The binder covers a mostly helical patch on a DUF6933 domain-containing protein from Echinicola jeungdonensis, where aromatic side chains lie among polar and charged ones. It is a 63-residue minibinder that meets this surface mainly with its second and third helices. All structures here are computed, and each mutation's effect is inferred from a prediction of the complex, with nothing measured.

Target sequence: MKKIIIKGYFMANIYCTKKLEKLIGKKNMAANPSENLLGNWNANIFTFKQRKCLILVNEETYYSVLFLDVLKADILNFHHLFYERLIEQLTYDHIHFPHEYSPKILNDLQPIFLPTNNNRRILGVMNQFISDTVFHIDYFFEGKLADVDVSFINNKLTTDLVKALMVKGEGDTWTNGQPITAMKTKISECCHP

Starting binder sequence: MLSKEEVEEKIEEMRELDKIAKKNPPGSPIENAAFSRIMYLYRILQSKNGFTAKEVFKMLKRR

In silico complex, binder last:
Amino acid sequence: MKKIIIKGYFMANIYCTKKLEKLIGKKNMAANPSENLLGNWNANIFTFKQRKCLILVNEETYYSVLFLDVLKADILNFHHLFYERLIEQLTYDHIHFPHEYSPKILNDLQPIFLPTNNNRRILGVMNQFISDTVFHIDYFFEGKLADVDVSFINNKLTTDLVKALMVKGEGDTWTNGQPITAMKTKISECCHP
Amino acid sequence: MLSKEEVEEKIEEMRELDKIAKKNPPGSPIENAAFSRIMYLYRILQSKNGFTAKEVFKMLKRR
């Protein structure tokens, strides 16, 4: 079965933690997941020096996308922020779509928020990534959030070793436990005819 | 839980790794390896003793 992209019908399913559900409110959430292109995501909100931050983690690749110093309004109208940060991070990480496909595909994805799916493995990894992010901001930028290069900090997460990816790889020479490698593979798989 | 002595040993190792990282170009293999070891030690301090990132960073920069 071929995966043909039909304009306007693919969603980015984003499963929320209970903390993020409270911020977004159930009226702004979908009841059921929809067909997606890049797999499902989990999201959580955290605070750094009284500023709201968001992290998304892909359930299949463990690829993360950080959103630092965001407003609730931007989260409630998430399409633009999601598209810009995802493409920015993929570009920073040198993850390119095949020549025949355009980053416009990402612009056509519609993010939807869903209640938690209680994926304990992802939730654990996401919480560690949040803790690591806080340490990275202090270490590299002296805690000065306004000075942070978000793509640089995010890359520390996407190039880190994730135990679940090492087990999934079963010693495969293409999989070394890094989310960045898994995401390159996922995008390659999604884009071939 | 790590003892006070074990915590101080790990903090001192992190300080030495920080010196190594700072003597090398940003993004170089040596800087990356030193920082990866720092993160490993941070995660041990966090998991074993419940230290926050702020607490560990503060201990790392003390003296």
């Amino acid at each position: 079965m071929k995966k043909i992209i039909i304009k306007g019908y693919f969603m980015a399913n984003i499963y929320c933690t209970k903390k993020l559900e409270k911020l977004i409110g159930k009226k702004n959430m979908a009841a059921n997941p929809s067909e997606n292109l890049l797999g499902n995501w989990n999201a959580n909100i955290f605070t750094f020096k009284q500023r709201k931050c968001l992290i998304l983690v892909n359930e299949e690749t463990y690829y993360s996308v950080l959103f630092l110093d965001v407003l609730k309004a931007d989260i409630l109208n998430f399409h633009h922020l999601f598209y810009e940060r995802l493409i920015e991070q993929l570009t920073y990480d040198h993850i390119h779509f095949p020549h025949e496909y355009s980053p416009k595909i990402l612009n056509d994805l519609q993010p939807i928020f869903l209640p938690t799916n209680n994926n304990r493995r992802i939730l654990g990894v996401m919480n560690q990534f949040i803790s690591d992010t806080v340490f990275h901001i202090d270490y590299f930028f002296e805690g000065k959030l306004a000075d942070v290069d978000v793509s640089f900090i995010n890359n520390k997460l996407t190039t880190d070793l994730v135990k679940a990816l090492m087990v999934k790889g079963e010693g495969d020479t293409w999989t070394n436990g890094q989310p960045i490698t898994a995401m390159k593979t996922k995008i390659s798989e999604c884009c071939h005819p | 839980m790590l003892s006070k002595e074990e915590v101080e040993e790990k903090i001192e190792e992190m300080r030495e790794l920080d010196k190594i990282a700072k003597k090398n170009p940003p993004g170089s293999p040596i800087e990356n390896a030193a920082f990866s070891r720092i993160m490993y030690l941070y995660r041990i301090l966090q998991s074993k003793n419940g230290f926050t990132a702020k607490e560990v960073f503060k201990m790392l920069k003390r003296r």

Each candidate carries one binder mutation and is compared with the incumbent, the best design so far, which begins as the starting binder.

Q: What happens when methionine 39, in the second helix, is changed to leucine?

A: The modelled interface deteriorates. Methionine lies against the target's Asp132, Phe135 and His136, whereas leucine reaches only His136. The shorter, branched side chain may fit this stretch less well.

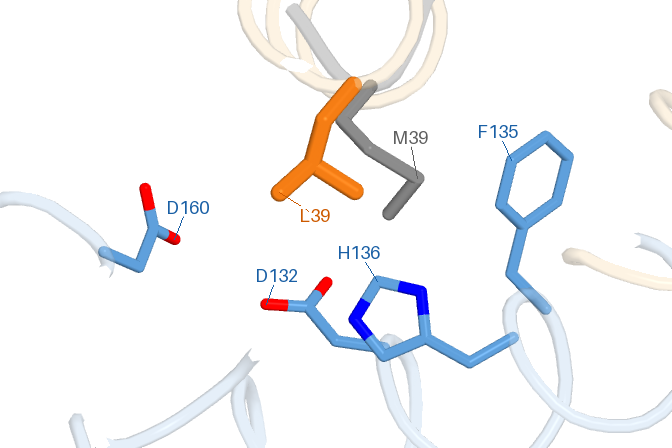
Methionine 39 to leucine near the target's Asp132, Phe135 and His136, with the old side chain gray, the new one orange and target residues blue. Here and below, any dashes link polar atoms that lie close in one sampled model; a bond that most other predictions lack is treated as absent in the text.

Q: What about methionine 39 to glutamate?

A: The calculation disfavors it, and Met39 stays. This candidate cannot be placed on the target with confidence, so its contacts are unknown. A negative charge where methionine touched the target's Asp132 and Phe135 is a plausible cause.

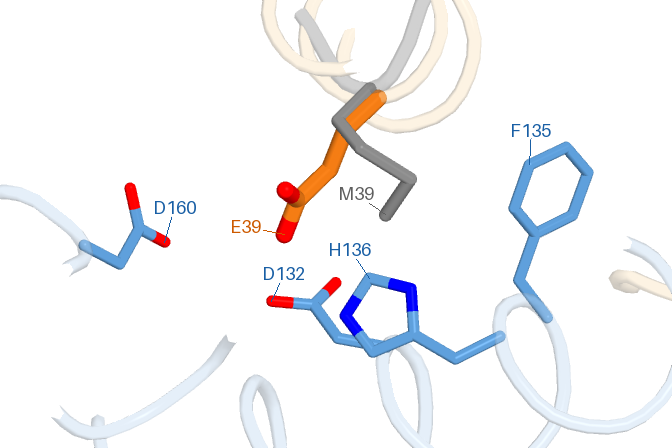
Methionine 39 to glutamate, laid onto the earlier design's pose, near the target's Asp132, Phe135 and His136.

Q: How does phenylalanine 57 to asparagine, in the third helix, fare?

A: It is predicted to be harmless, with no real gain, so the incumbent stands. Phenylalanine rests against the target's Asp138 and Tyr139. Asparagine keeps those neighbors, reaches Phe135, and hydrogen bonds to Asp138 and the Phe135 backbone. These bonds may only repay the cost of drawing a polar group out of water.

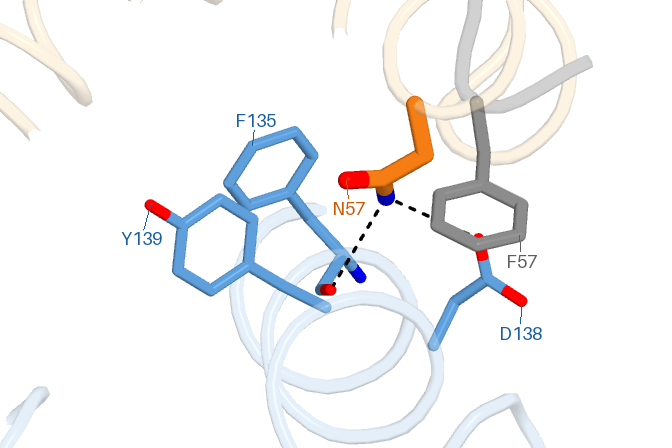
Phenylalanine 57 to asparagine beside the target's Phe135, Asp138 and Tyr139.

Q: And phenylalanine 57 to valine?

A: The modelled interface improves greatly, and this candidate becomes the incumbent. Valine adds the target's Phe135 to the existing contacts with Asp138 and Tyr139. Elsewhere, the binder's Glu31 gains a salt bridge to the target's Lys156, its Ser36 a hydrogen bond to Asp160, and its Leu60 a contact with Phe135. A compact nonpolar side chain seems to let the whole binder settle better.

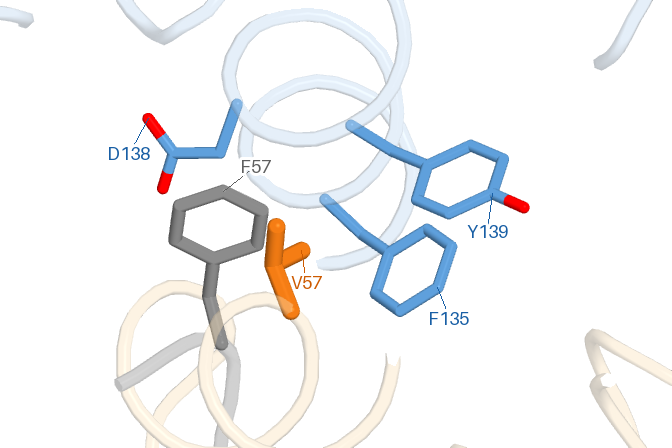
Phenylalanine 57 to valine beside the target's Phe135, Asp138 and Tyr139.

Q: What does aspartate 18 to serine do in the first helix?

A: The candidate is predicted to bind more tightly, and Ser18 joins Val57 in the incumbent. Aspartate both hydrogen bonds to the target's Tyr139 and presses against it; serine keeps just the bond. A neutral hydroxyl may supply that bond without the cost of partly burying a charge.

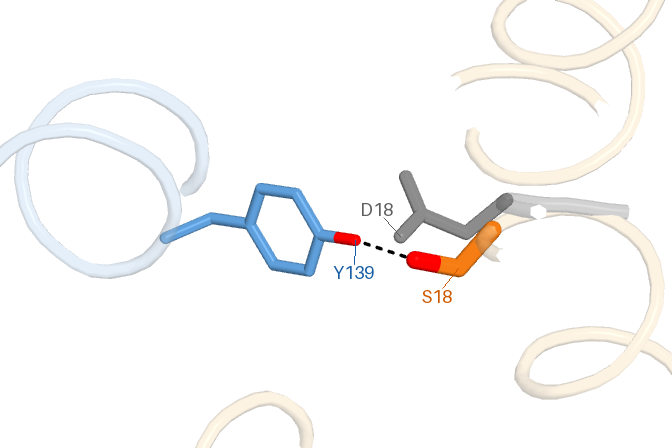
Aspartate 18 to serine beside the target's Tyr139.

Q: What follows from alanine 53 to valine, in the third helix?

A: It is predicted to be very harmful and is dropped. Both side chains touch the target's Val134 and Phe135, but with valine the binder's Val56 loses contact with Phe135. The extra bulk probably props the helix away from a close-fitting surface.

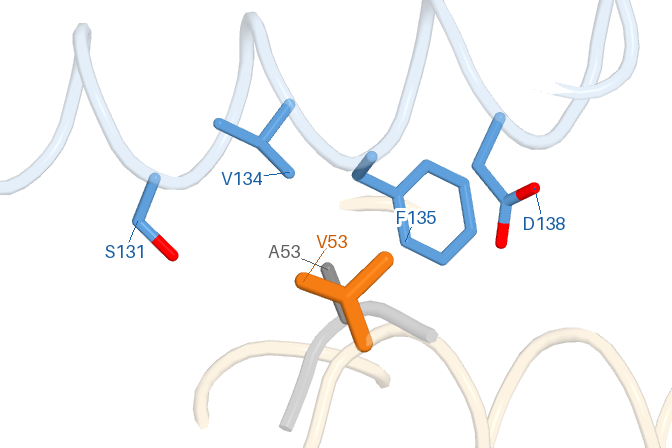
Alanine 53 to valine near the target's Val134 and Phe135.

Q: How does methionine 39 to leucine fare with Ser18 and Val57 in place?

A: The calculation strongly disfavors it, so methionine remains. This time leucine keeps methionine's contacts with the target's Asp132, Phe135 and His136, but the binder's Leu60 parts from Phe135 and its Lys61 from Tyr139. In both settings, leucine appears unable to match the fit of the flexible, unbranched methionine.

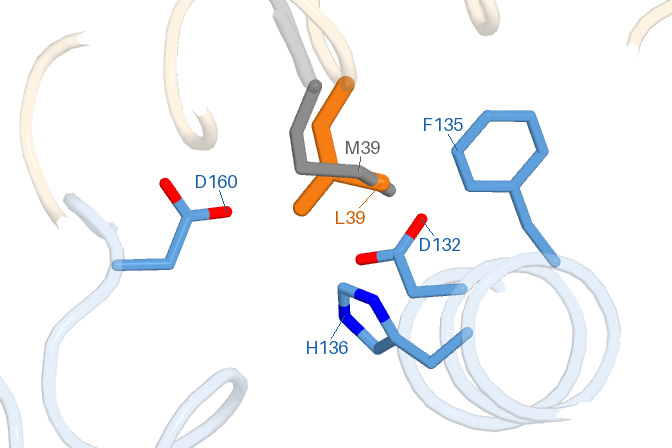
Methionine 39 to leucine near the target's Asp132, Phe135 and His136.

Q: What is the effect of glutamate 31 to leucine, in the second helix?

A: Predicted binding becomes much weaker, and Glu31 is kept. A salt bridge to the target's Lys156 gives way to a nonpolar contact with Phe152. Other contacts shift: the binder's Asn32 gains a hydrogen bond to Lys156, for example, while its Ser36 loses one to Asp160. The gains apparently cannot replace the charge pair.

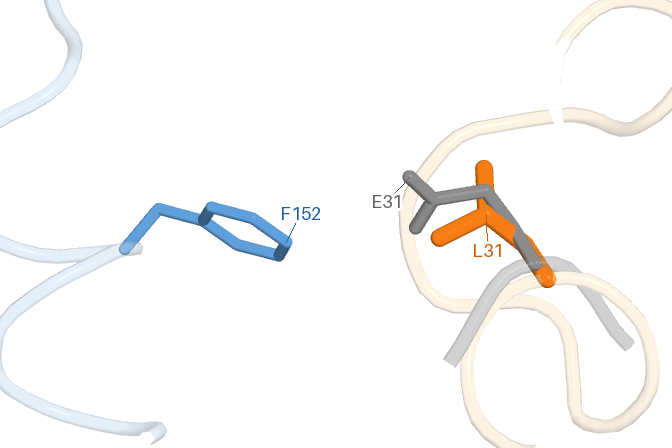
Glutamate 31 to leucine near the target's Phe152, with the old binder laid onto the new pose.

Q: Where does arginine 43 to glutamate, also in the second helix, lead?

A: The modelled interface deteriorates sharply, and the mutation is discarded. Arginine forms salt bridges with the target's Asp132 and Asp160. Glutamate still touches the target's Gln128, as arginine does, but sets a negative charge beside those aspartates, presumably turning attraction into repulsion.

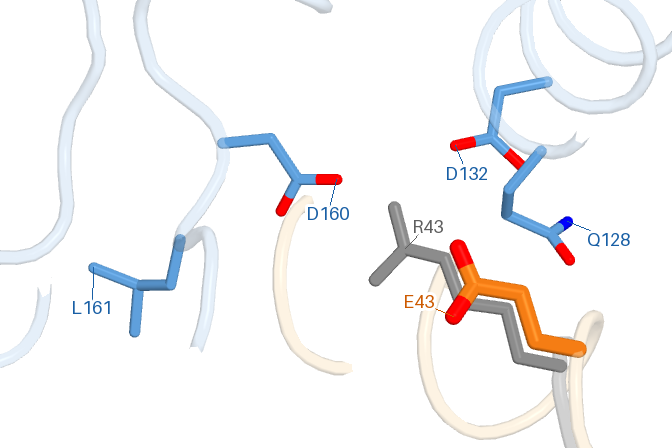
Arginine 43 to glutamate near the target's Gln128, Asp132 and Asp160.

Q: What about lysine 22 to arginine, in the first helix?

A: The calculation is essentially indifferent, and Lys22 stays. Either side chain only grazes the target's Tyr139, so exchanging one long, positive residue for another probably has little to act on.

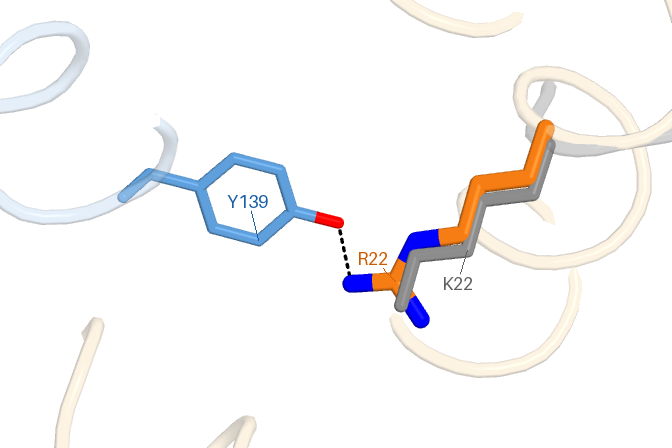
Lysine 22 to arginine near the target's Tyr139.

Q: What happens with serine 18 to threonine?

A: Predicted binding is about the same, so serine is retained. Threonine preserves the hydrogen bond to the target's Tyr139 and also leans against that residue, while several contacts elsewhere come and go. Either small, neutral hydroxyl side chain seems to serve.

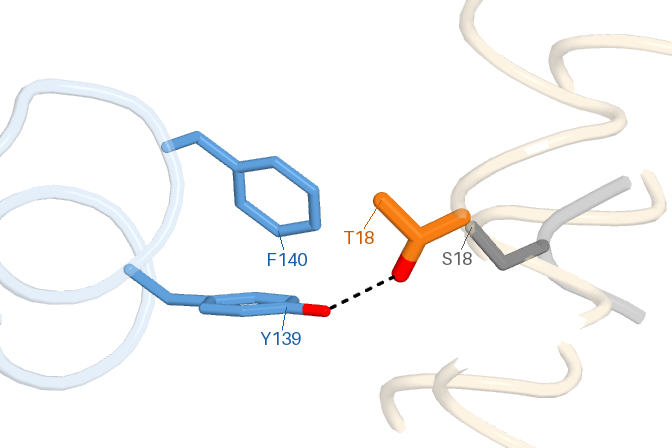
Serine 18 to threonine near the target's Tyr139 and Phe140.

Q: How does glutamate 31 to valine fare?

A: It is predicted to be very harmful, leaving the incumbent unchanged. The salt bridge to the target's Lys156 disappears, and valine finds no lasting partner. The binder's Phe35 also leaves the target's His136 and Tyr139 while gaining Phe152. Leucine and valine both remove the charge at position 31, which points to the salt bridge as the important loss.

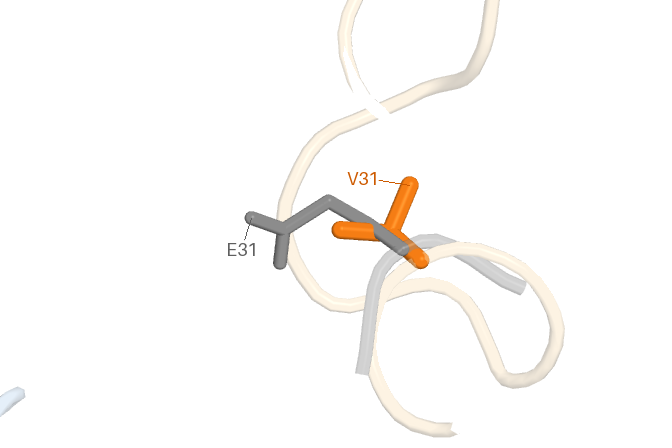
Glutamate 31 to valine, with the old binder laid onto the new pose and no target residue close enough to draw.

Q: What does alanine 21 to valine do in the first helix?

A: The calculation favors it, and Val21 enters the incumbent alongside Ser18 and Val57. Alanine has no consistent contact, whereas valine just brushes the target's Tyr139 and Phe140. The binder's Asn32 and Phe35 now engage the target's Lys156, though its Lys61 loses a hydrogen bond to the Tyr139 backbone. Valine's own contacts are light, so the benefit may partly reflect how the binder sits.

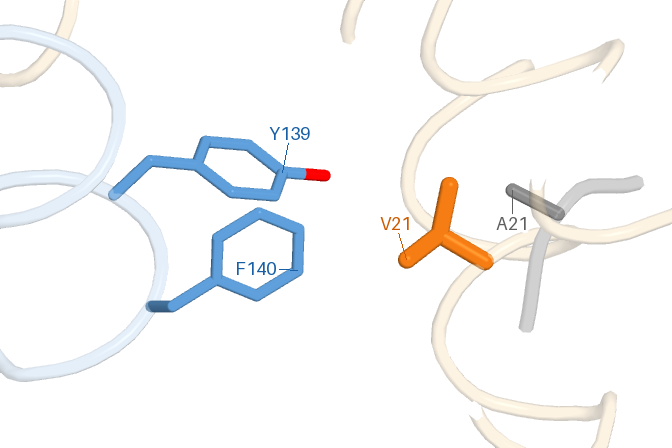
Alanine 21 to valine near the target's Tyr139 and Phe140.

Q: What comes of phenylalanine 35 to valine, in the second helix?

A: The modelled interface holds roughly level, and Phe35 stays. The ring touches the target's Phe135, His136, Tyr139, Phe140 and Lys156, while valine retains only Phe140 and Lys156. The contacts do not explain why this loss costs so little.

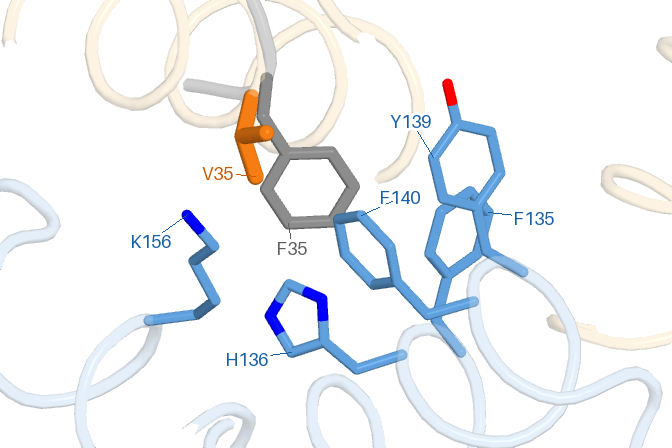
Phenylalanine 35 to valine among the target's Phe135, His136, Tyr139, Phe140 and Lys156.

Q: And valine 57 to glutamate?

A: This candidate is predicted to bind far more weakly and is set aside. Glutamate gives up valine's contacts with the target's Phe135 and Tyr139 and touches only Asp138, another acid. Lost nonpolar contact and possible repulsion would both fit the preference for valine here.

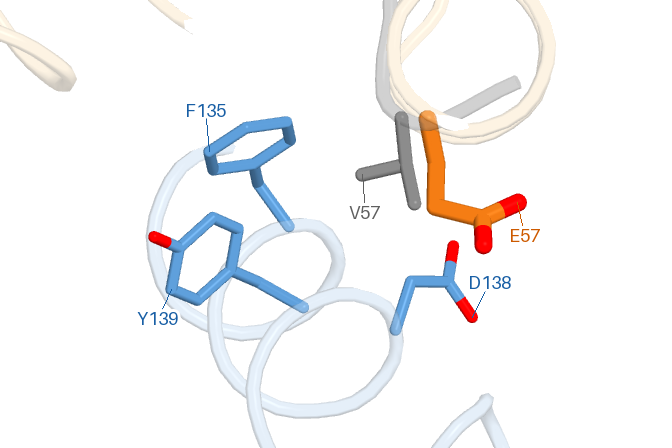
Valine 57 to glutamate beside the target's Phe135, Asp138 and Tyr139.

Q: What happens when proline 26, in a loop, is changed to tyrosine?

A: The calculation strongly disfavors the mutation, and proline remains. Proline only skims the target's Phe152, while tyrosine makes fuller contact, so the contacts do not account for the result. Proline's rigidity may help shape the loop between the first and second helices.

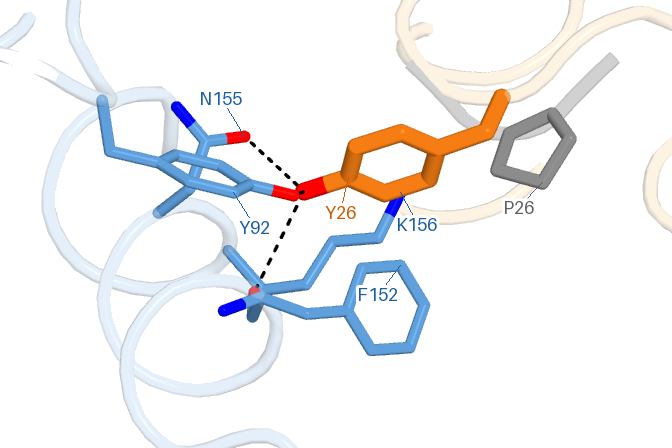
Proline 26 to tyrosine near the target's Tyr92, Phe152, Asn155 and Lys156.

Q: How does valine 56 to proline, in the third helix, turn out?

A: The modelled interface deteriorates, so Val56 is kept. Valine sits against the target's Phe135, which proline scarcely reaches, although the binder's Val21 gains firmer contact with Tyr139. Proline also lacks the backbone hydrogen used in helical bonding and may distort the helix.

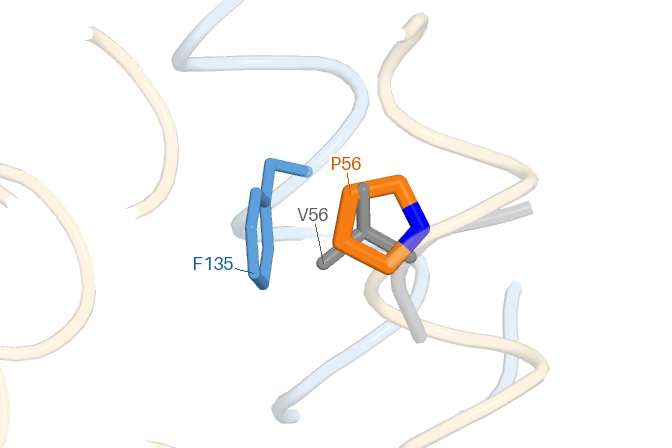
Valine 56 to proline beside the target's Phe135.

Q: What is the effect of leucine 60 to isoleucine, in the same helix?

A: It is predicted to be harmless but no help, and the incumbent stands. Leucine rests on the target's Tyr139, whereas isoleucine lightly touches Phe135 and Tyr139. The binder's Lys61 regains its hydrogen bond to the Tyr139 backbone, perhaps offsetting the looser fit.

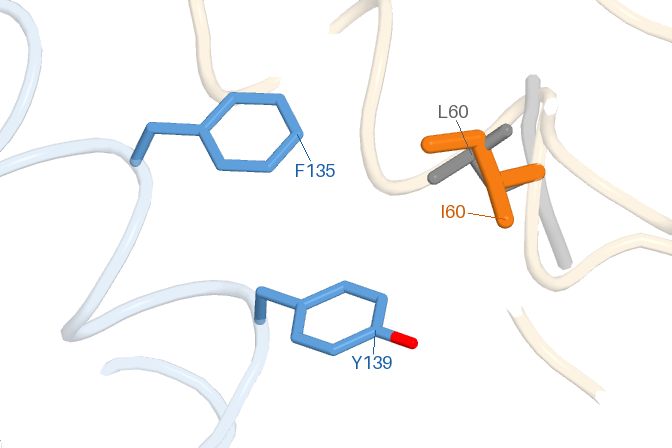
Leucine 60 to isoleucine near the target's Phe135 and Tyr139.

The best design overall carries phenylalanine 57 to valine, aspartate 18 to serine and alanine 21 to valine. It is predicted to bind much more tightly than the starting binder, through a confidently modelled interface.

Final binder sequence: MLSKEEVEEKIEEMRELSKIVKKNPPGSPIENAAFSRIMYLYRILQSKNGFTAKEVVKMLKRR

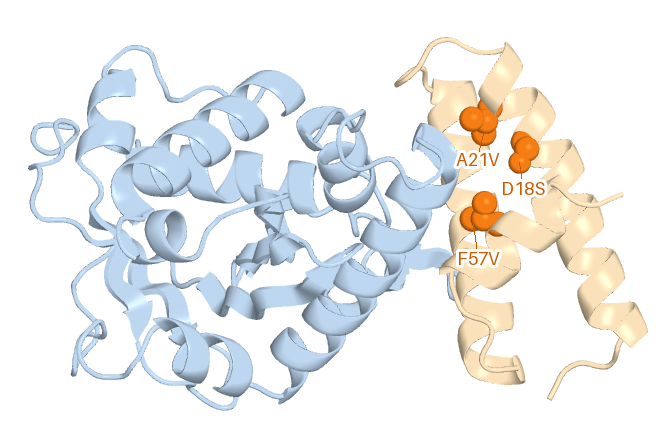
The whole final complex, with the target pale blue, the binder pale orange and the side chains that differ from the start as orange spheres.

The predictions favor a close, nonpolar fit around the target's Phe135 and Tyr139. On the binder, that means flexible methionine at 39, small alanine at 53 and compact valines at 56 and 57, supported by Ile38 and Leu60, with valine at 21 on the margin. Position 60 tolerates isoleucine, and position 35 tolerates valine despite the reach of its phenylalanine.

Around this center, the calculations favor complementary charges: the binder's Arg43 facing the target's Asp132 and Asp160, and its Glu31 facing Lys156. Binder position 18 suits a small, neutral hydroxyl side chain bonded to the target's Tyr139. The binder's Tyr42 and Gln46 hydrogen bond to the target's Ser131, and Gln46 also to Gln128, though neither binder position was varied.

The predictions argue against glutamate at binder positions 39, 43 and 57, nonpolar replacements for Glu31, leucine at 39, added bulk at 53, proline at 56 and tyrosine in place of Pro26. On this surface they favor side chains of fitting size and charge over those that merely add contact.